Designing a nanobody against LYR motif-containing protein 5

A tyrosine lies amid a largely basic helical surface on LYR motif-containing protein 5 from Wallemia ichthyophaga, forming a hydrophobic patch with an isoleucine and a phenylalanine. The starting nanobody covers this site with its CDR loops and part of its framework. All structures here are modeled, so every effect on binding is a prediction rather than a measurement.

Target: MTNQNQRHAAIRLYKELHRIGRDYPNPRYEFHHKLRGMFENPQQISDKLKFLEYIKKETLSLISLAKYREMKRRYGSS

Starting nanobody: QVQLQESGGGLVQAGGSLRLSCAVSGSILSIYMVDWYRQAPGKQRELVASLDDDGDTDYADSVKGRFTITRDNAKNTVYLQMNSLKPEDTAVYYCHALIENRALGGPIGTYWGQGTQVTVSS

In silico complex, binder last:
Amino acid sequence: MTNQNQRHAAIRLYKELHRIGRDYPNPRYEFHHKLRGMFENPQQISDKLKFLEYIKKETLSLISLAKYREMKRRYGSS
Amino acid sequence: QVQLQESGGGLVQAGGSLRLSCAVSGSILSIYMVDWYRQAPGKQRELVASLDDDGDTDYADSVKGRFTITRDNAKNTVYLQMNSLKPEDTAVYYCHALIENRALGGPIGTYWGQGTQVTVSS
């Protein structure tokens, strides 16, 4: 990726994470506050991209687990 | 240098309306997202509303249906229309934005305004 393409990818990923964070299972975690802090840290754009992708993967996994646990509680928990 | 300035706060009776403004000034290329936060005394700052450059919006459950975030791109100004105000809406309201400034190689950064007080009396 060119440096400009990497900057735009980071912006798109930040916006996507901001939307995903609406479903973050623990509201006391303050997902959006942490996302802002992470994005403001000075670092090379390629490292920022890698970290944002990692956070996306972890956040989606946590959201999926929370949805699975809620489904079990309502319909099938034992 | 990029600056955000809130305005439009004040004292209003419950059931009333206010419109907050966040004016963005400085040498900017793009405003990618604007958020409104609020902080009541003794509480954590909470996200109230957000609007990105694709028009996607989000609202805290406590304000859905009462607050509307909009943007005037010609003025680089974002608004929070606050209707049916309640005493629990009393807080300092802060504007926050994700901005790419015009400086060559400049970082994409986040910026805060200074805040504007909203007080809702019963």

Numbering is sequential along each chain, not by an antibody scheme. Every swap is in the nanobody, and each variant is compared with its parent, the best design so far.

1. Does G105→D + T110→S gain or lose affinity? Neither; predicted affinity is conserved, and the parent stays. In CDR3, serine keeps threonine's hydroxyl and its hydrogen bond to target E40, while position 105 only grazes target R7 with either residue.

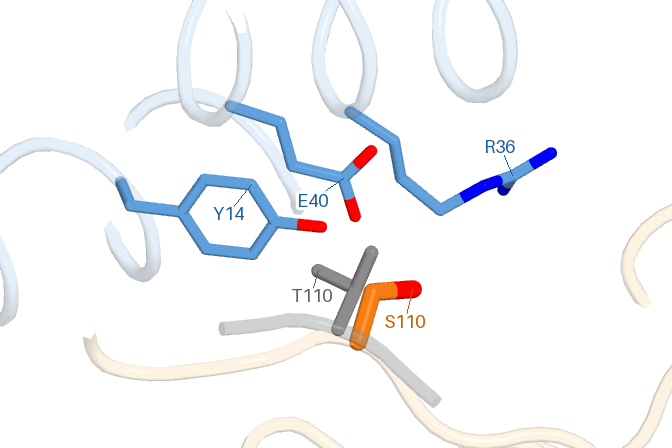
T110→S near target Y14, R36 and E40, with the old side chain gray, the new one orange and target residues blue. In every panel, a dashed line is a polar contact in that particular model; the description keeps to bonds found in a majority of the models.

2. Would I108→V impair recognition of the target? No, predicted recognition stays steady, and the parent is kept. The shorter CDR3 side chain loses touch with target R7 but still covers the hydrophobic I11 and F39, which seems sufficient here.

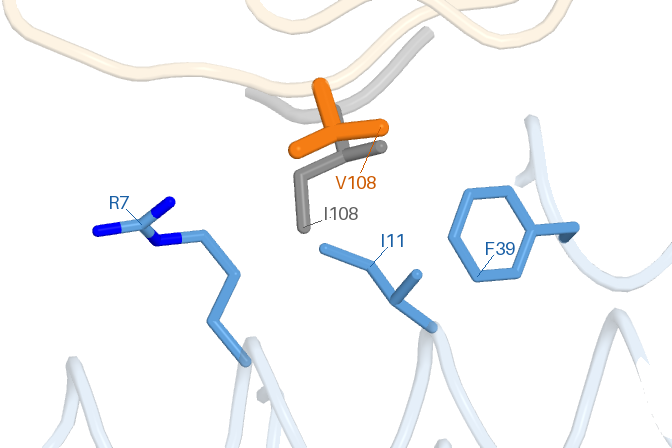
I108→V beside target R7, I11 and F39.

3. Is binding tighter, looser or the same with M33→S? Much looser, by prediction, so the swap is dropped. CDR1 methionine lies against target K15 and H18, and the variant has no reliable bound arrangement. Serine is probably too small and polar to replace that packing.

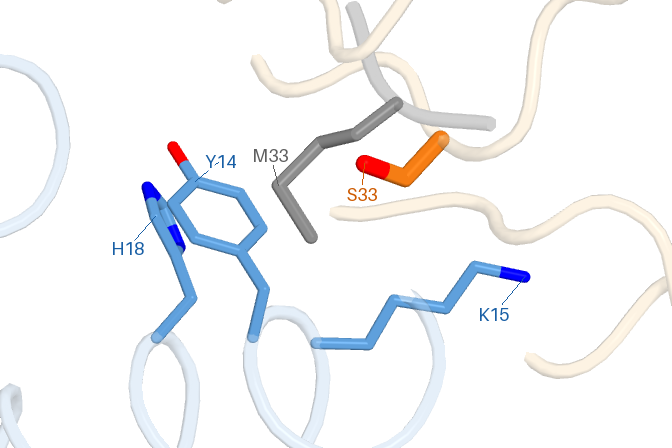
M33→S beside target Y14, K15 and H18.

4. Does Y32→K + D58→H give the target a stronger partner? No, a far weaker one is predicted, and the parent stays. The swaps remove a CDR1 ring resting on target I11 and a CDR2 salt bridge to target R22. Either loss could explain why the variant cannot be placed with confidence.

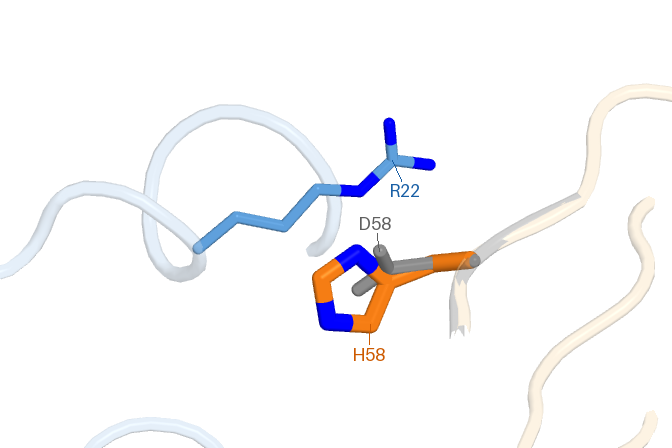
D58→H near target R22, with the variant laid onto the parent's pose.

5. Is Y32→M + D54→W a better binder than the parent? No, it is expected to bind far worse and is discarded. The ring on target I11 goes again, now with a CDR2 salt bridge to target K15, which tryptophan cannot form. No convincing complex emerges, and the two effects cannot be separated.

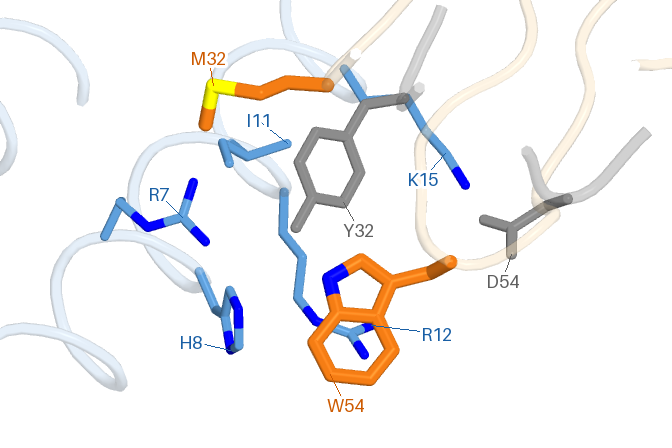
Y32→M + D54→W among target R7, H8, I11, R12 and K15.

6. Does P107→D + I108→L gain or lose affinity? It gains predicted affinity and becomes the parent. Leucine keeps isoleucine's contacts with target R7, I11 and F39, while aspartate gives up proline's faint touch on R7. Binder T110 now also meets target F39, suggesting that CDR3 settles differently, though neither swap can take sole credit.

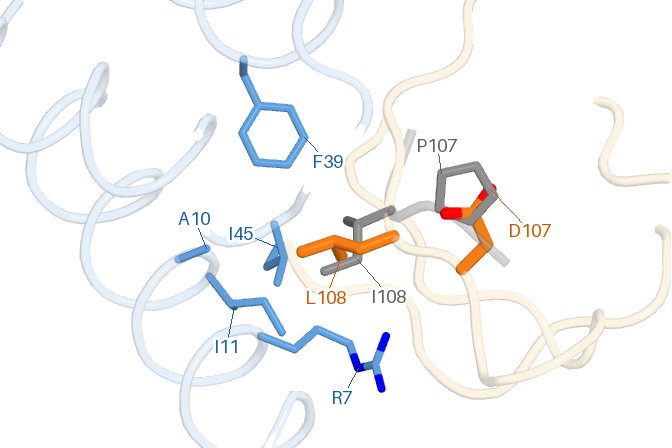
P107→D + I108→L near target R7, A10, I11, F39 and I45.

7. Would D54→W + G105→W impair recognition? Yes, severely in the prediction, so the parent stands. The salt bridge to target K15 is removed, a bulky ring replaces glycine near target R7, and no dependable pose remains. Both variants carrying D54→W fare badly, hinting that the acid matters without isolating it.

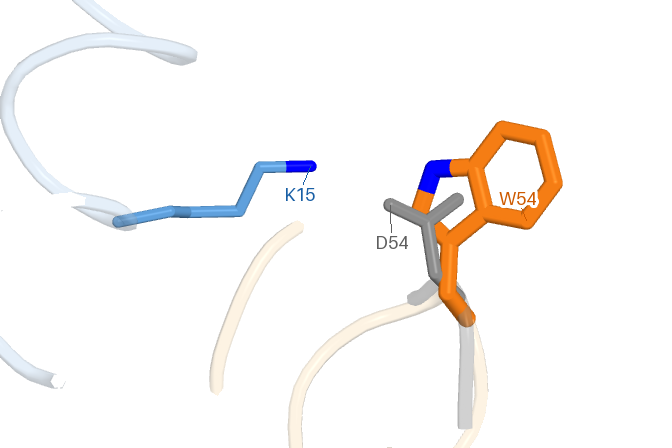
D54→W beside target K15.

8. What is the verdict on M33→I: tighter, looser or the same? Tighter, as modeled, and the swap is carried forward. Isoleucine keeps the contacts with target K15 and H18 and adds Y14. Reaching that ring plausibly outweighs the framework packing lost between binder Q44 and target E30, and between binder L47 and target H18.

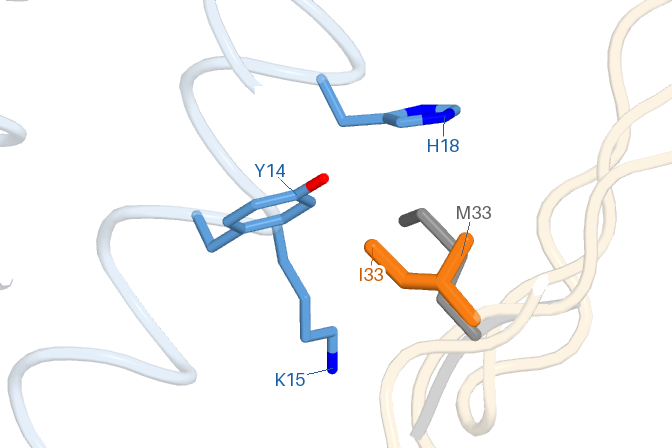
M33→I beside target Y14, K15 and H18.

9. Does L104→A + L108→V make a stronger partner? Yes, a stronger one is predicted, and it becomes the parent. Position 104 makes no lasting contact either way, and valine keeps leucine's contacts with target R7, I11 and F39. The benefit may be indirect: binder Y32 now reaches target K15, while binder E100 lies against target R7 and hydrogen-bonds to target H8.

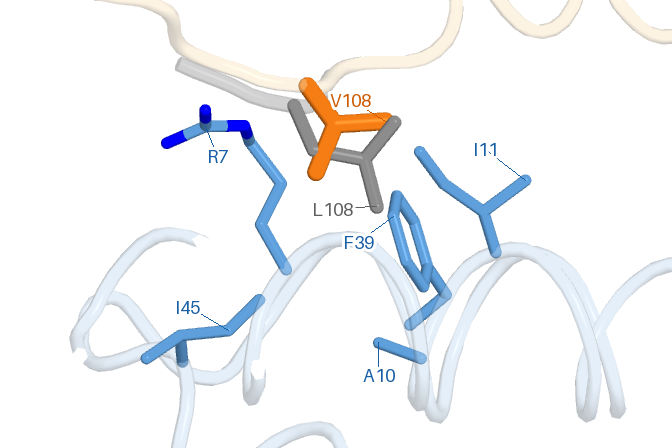
L108→V among target R7, A10, I11, F39 and I45.

10. Would you agree that E100→D + G105→R binds better? No, computed binding is far worse, and the parent stays. The shorter CDR3 acid keeps its salt bridge to target R7 but loses H8 and I11, so reach may matter as well as charge. Arginine finds no stable partner on this basic surface. Binder Y32 also leaves target K15, and binder V108 leaves target R7.

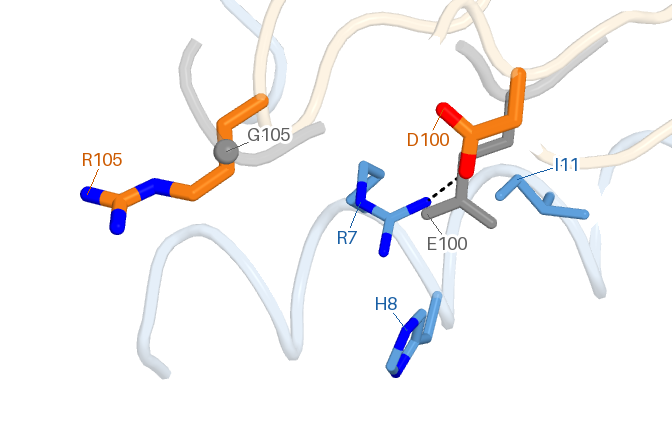
E100→D + G105→R near target R7, H8 and I11.

11. Does D53→E + E100→V gain or lose affinity? It loses heavily in the prediction and is set aside. Valine cannot reproduce glutamate's bonds to target R7 and H8, and lengthening the CDR2 acid may disturb its salt bridge to target K15. Without a trustworthy pose, both explanations remain tentative.

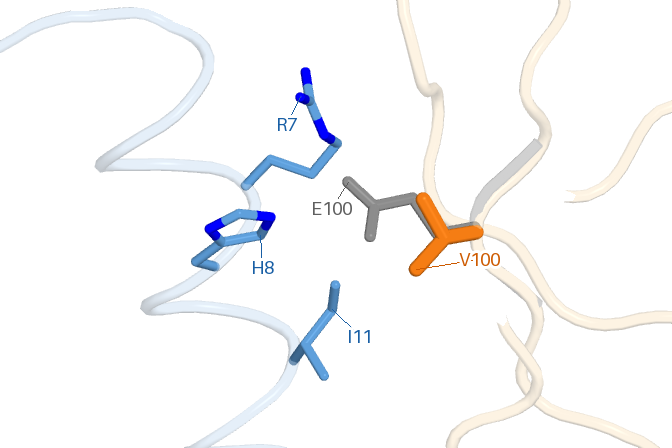
E100→V near target R7, H8 and I11, with the variant laid onto the parent's pose.

12. Is it true that D35→P + L98→N would impair recognition? True; predicted recognition suffers greatly, and the parent stays. Proline removes a CDR1 hydrogen bond to target H18 and may strain the backbone. Asparagine puts a polar group where CDR3 leucine covers target Y14 and F39. The model finds no secure placement for the pair.

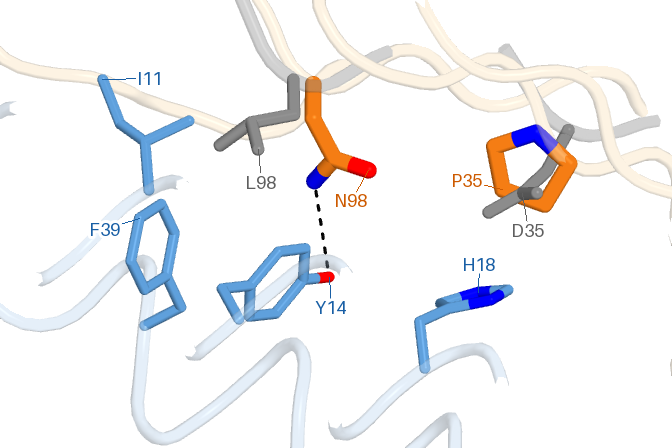
D35→P + L98→N near target I11, Y14, H18 and F39.

13. Tighter, looser or the same with I28→S + I33→L + T57→I? Tighter, by prediction, and all three swaps are kept. Leucine holds target Y14 and H18 but releases K15, while positions 28 and 57 end up without lasting contacts. Binder L98 gains target I11, yet binder Y32 and E100 lose packing on target K15 and R7, and binder D56 loses a salt bridge to target R19. These mixed changes do not clearly explain the gain.

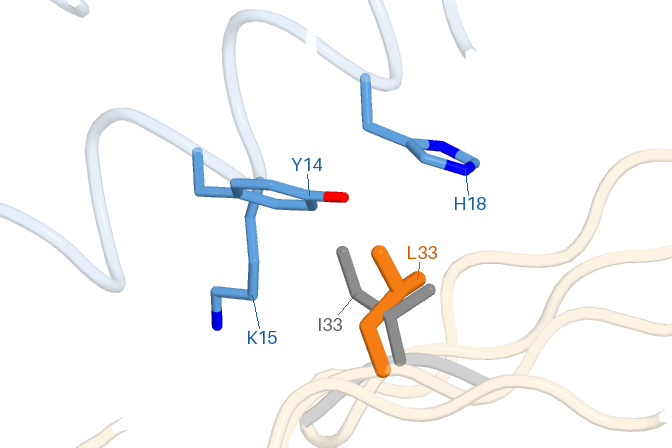
I33→L beside target Y14, K15 and H18.

14. Could A104→P + V108→I + T110→S give the target a stronger partner? No, the modeled partner is far weaker and is dropped. Proline stays clear of the target, and isoleucine keeps valine's contacts. Serine still bonds to target E40, but loses the backbone hydrogen bond there and the packing on Y14 and F39, a plausible cause. Binder E100 also leaves target I11.

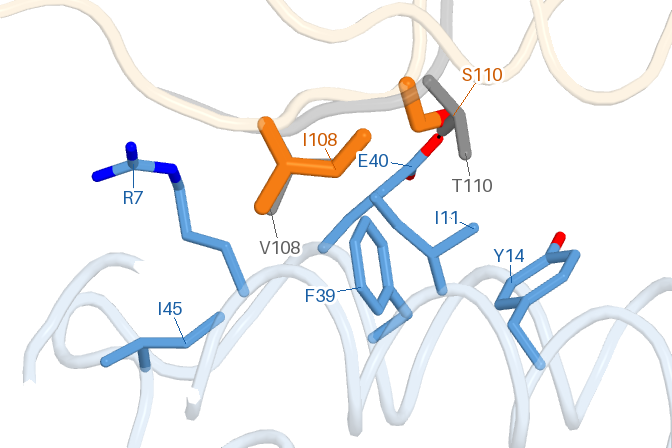
V108→I + T110→S among target R7, I11, Y14, F39, E40 and I45.

15. Is Y32→W + L33→Q + T110→V a better binder? No, it is expected to be far worse, so the parent stays. The swaps enlarge the ring at target I11, bring a polar amide to target Y14 and H18, and remove the hydroxyl that bonds to target E40. Any could contribute, and there is no credible complex to distinguish them.

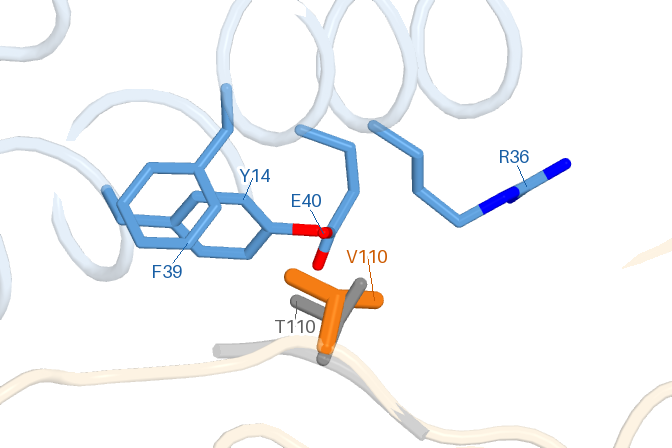
T110→V near target Y14, R36, F39 and E40, with the variant laid onto the parent's pose.

16. Does V108→I + T110→S gain or lose affinity? It loses a great deal of predicted affinity and is not kept. Isoleucine preserves valine's contacts, but serine again loses target Y14, F39 and the backbone bond to E40. Binder L98 and E100 leave target I11, and E100 loses target H8, although binder L47 regains target H18. Serine is tolerated in variant 1, so threonine's methyl may matter only once it rests on the aromatic patch.

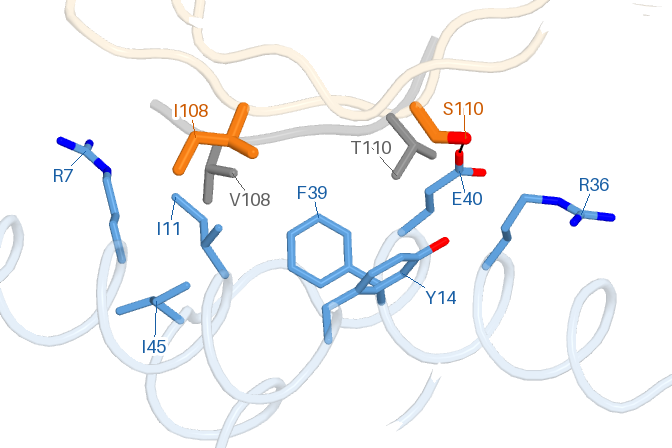
V108→I + T110→S among target R7, I11, Y14, R36, F39, E40 and I45.

17. Would Y32→K + D58→N impair recognition? Yes, predicted recognition falls sharply, and the parent stays. Lysine still touches target I11 and asparagine still touches target R22, but the salt bridge to R22 is gone. Both swaps make the binder more positive, which probably suits this basic site poorly.

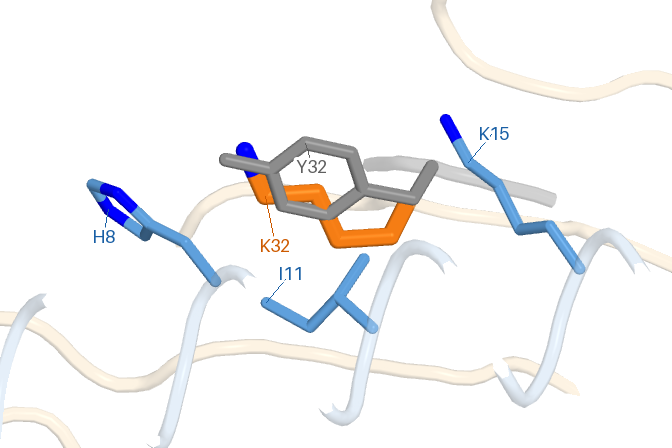
Y32→K near target H8, I11 and K15.

18. Does L98→V leave binding tighter, looser or the same? Much looser in the model, so leucine stays. Valine keeps target Y14 but loses I11 and F39, apparently too short to span the patch. Binder E100 leaves target I11 and binder T110 leaves target Y14, and a backbone hydrogen bond from binder G106 to target R7 does not compensate.

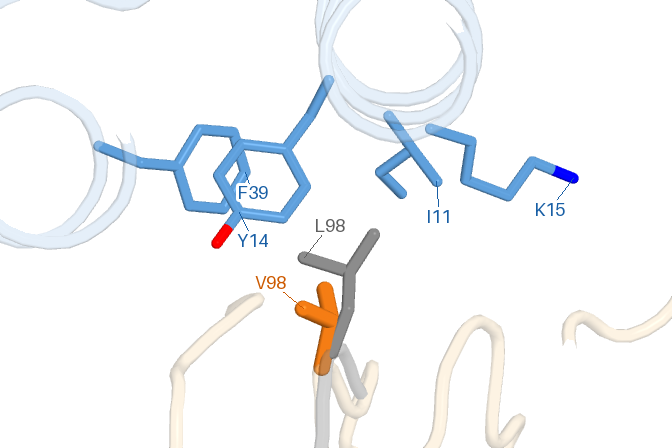
L98→V beside target I11, Y14, K15 and F39.

The best design overall is variant 13, predicted to bind far better than the start, with a confidently modeled interface. It carries I28→S + M33→L + T57→I + L104→A + P107→D + I108→V.

Final nanobody: QVQLQESGGGLVQAGGSLRLSCAVSGSSLSIYLVDWYRQAPGKQRELVASLDDDGDIDYADSVKGRFTITRDNAKNTVYLQMNSLKPEDTAVYYCHALIENRAAGGDVGTYWGQGTQVTVSS

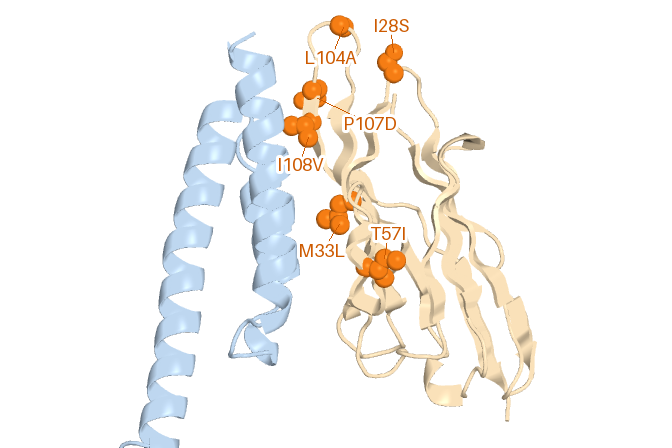
The final complex, with the target pale blue, the binder pale orange and side chains that differ from the start as orange spheres.

What does this target want from a binder? The predictions favor aliphatic side chains over its hydrophobic patch: leucine at binder position 98 spanning target I11, Y14 and F39, leucine or isoleucine at 33 against target Y14 and H18, and valine at 108 together with threonine at 110, which also bonds to target E40. Binder Y32 adds cover on target I11.

Around that core, they favor acids: binder D53 and D54 at target K15, D56 and D58 at target R22, D35 at target H18, and the longer E100 at target R7 and H8. Framework Y37, H96 and W112 meet target R36, though no swap tests them.

The predictions argue most directly against a small polar residue at 33 or a shorter one at 98. Combined swaps also caution against removing or shortening the interface acids, adding positive charge, and assuming that a swap tolerated in one parent is safe in another.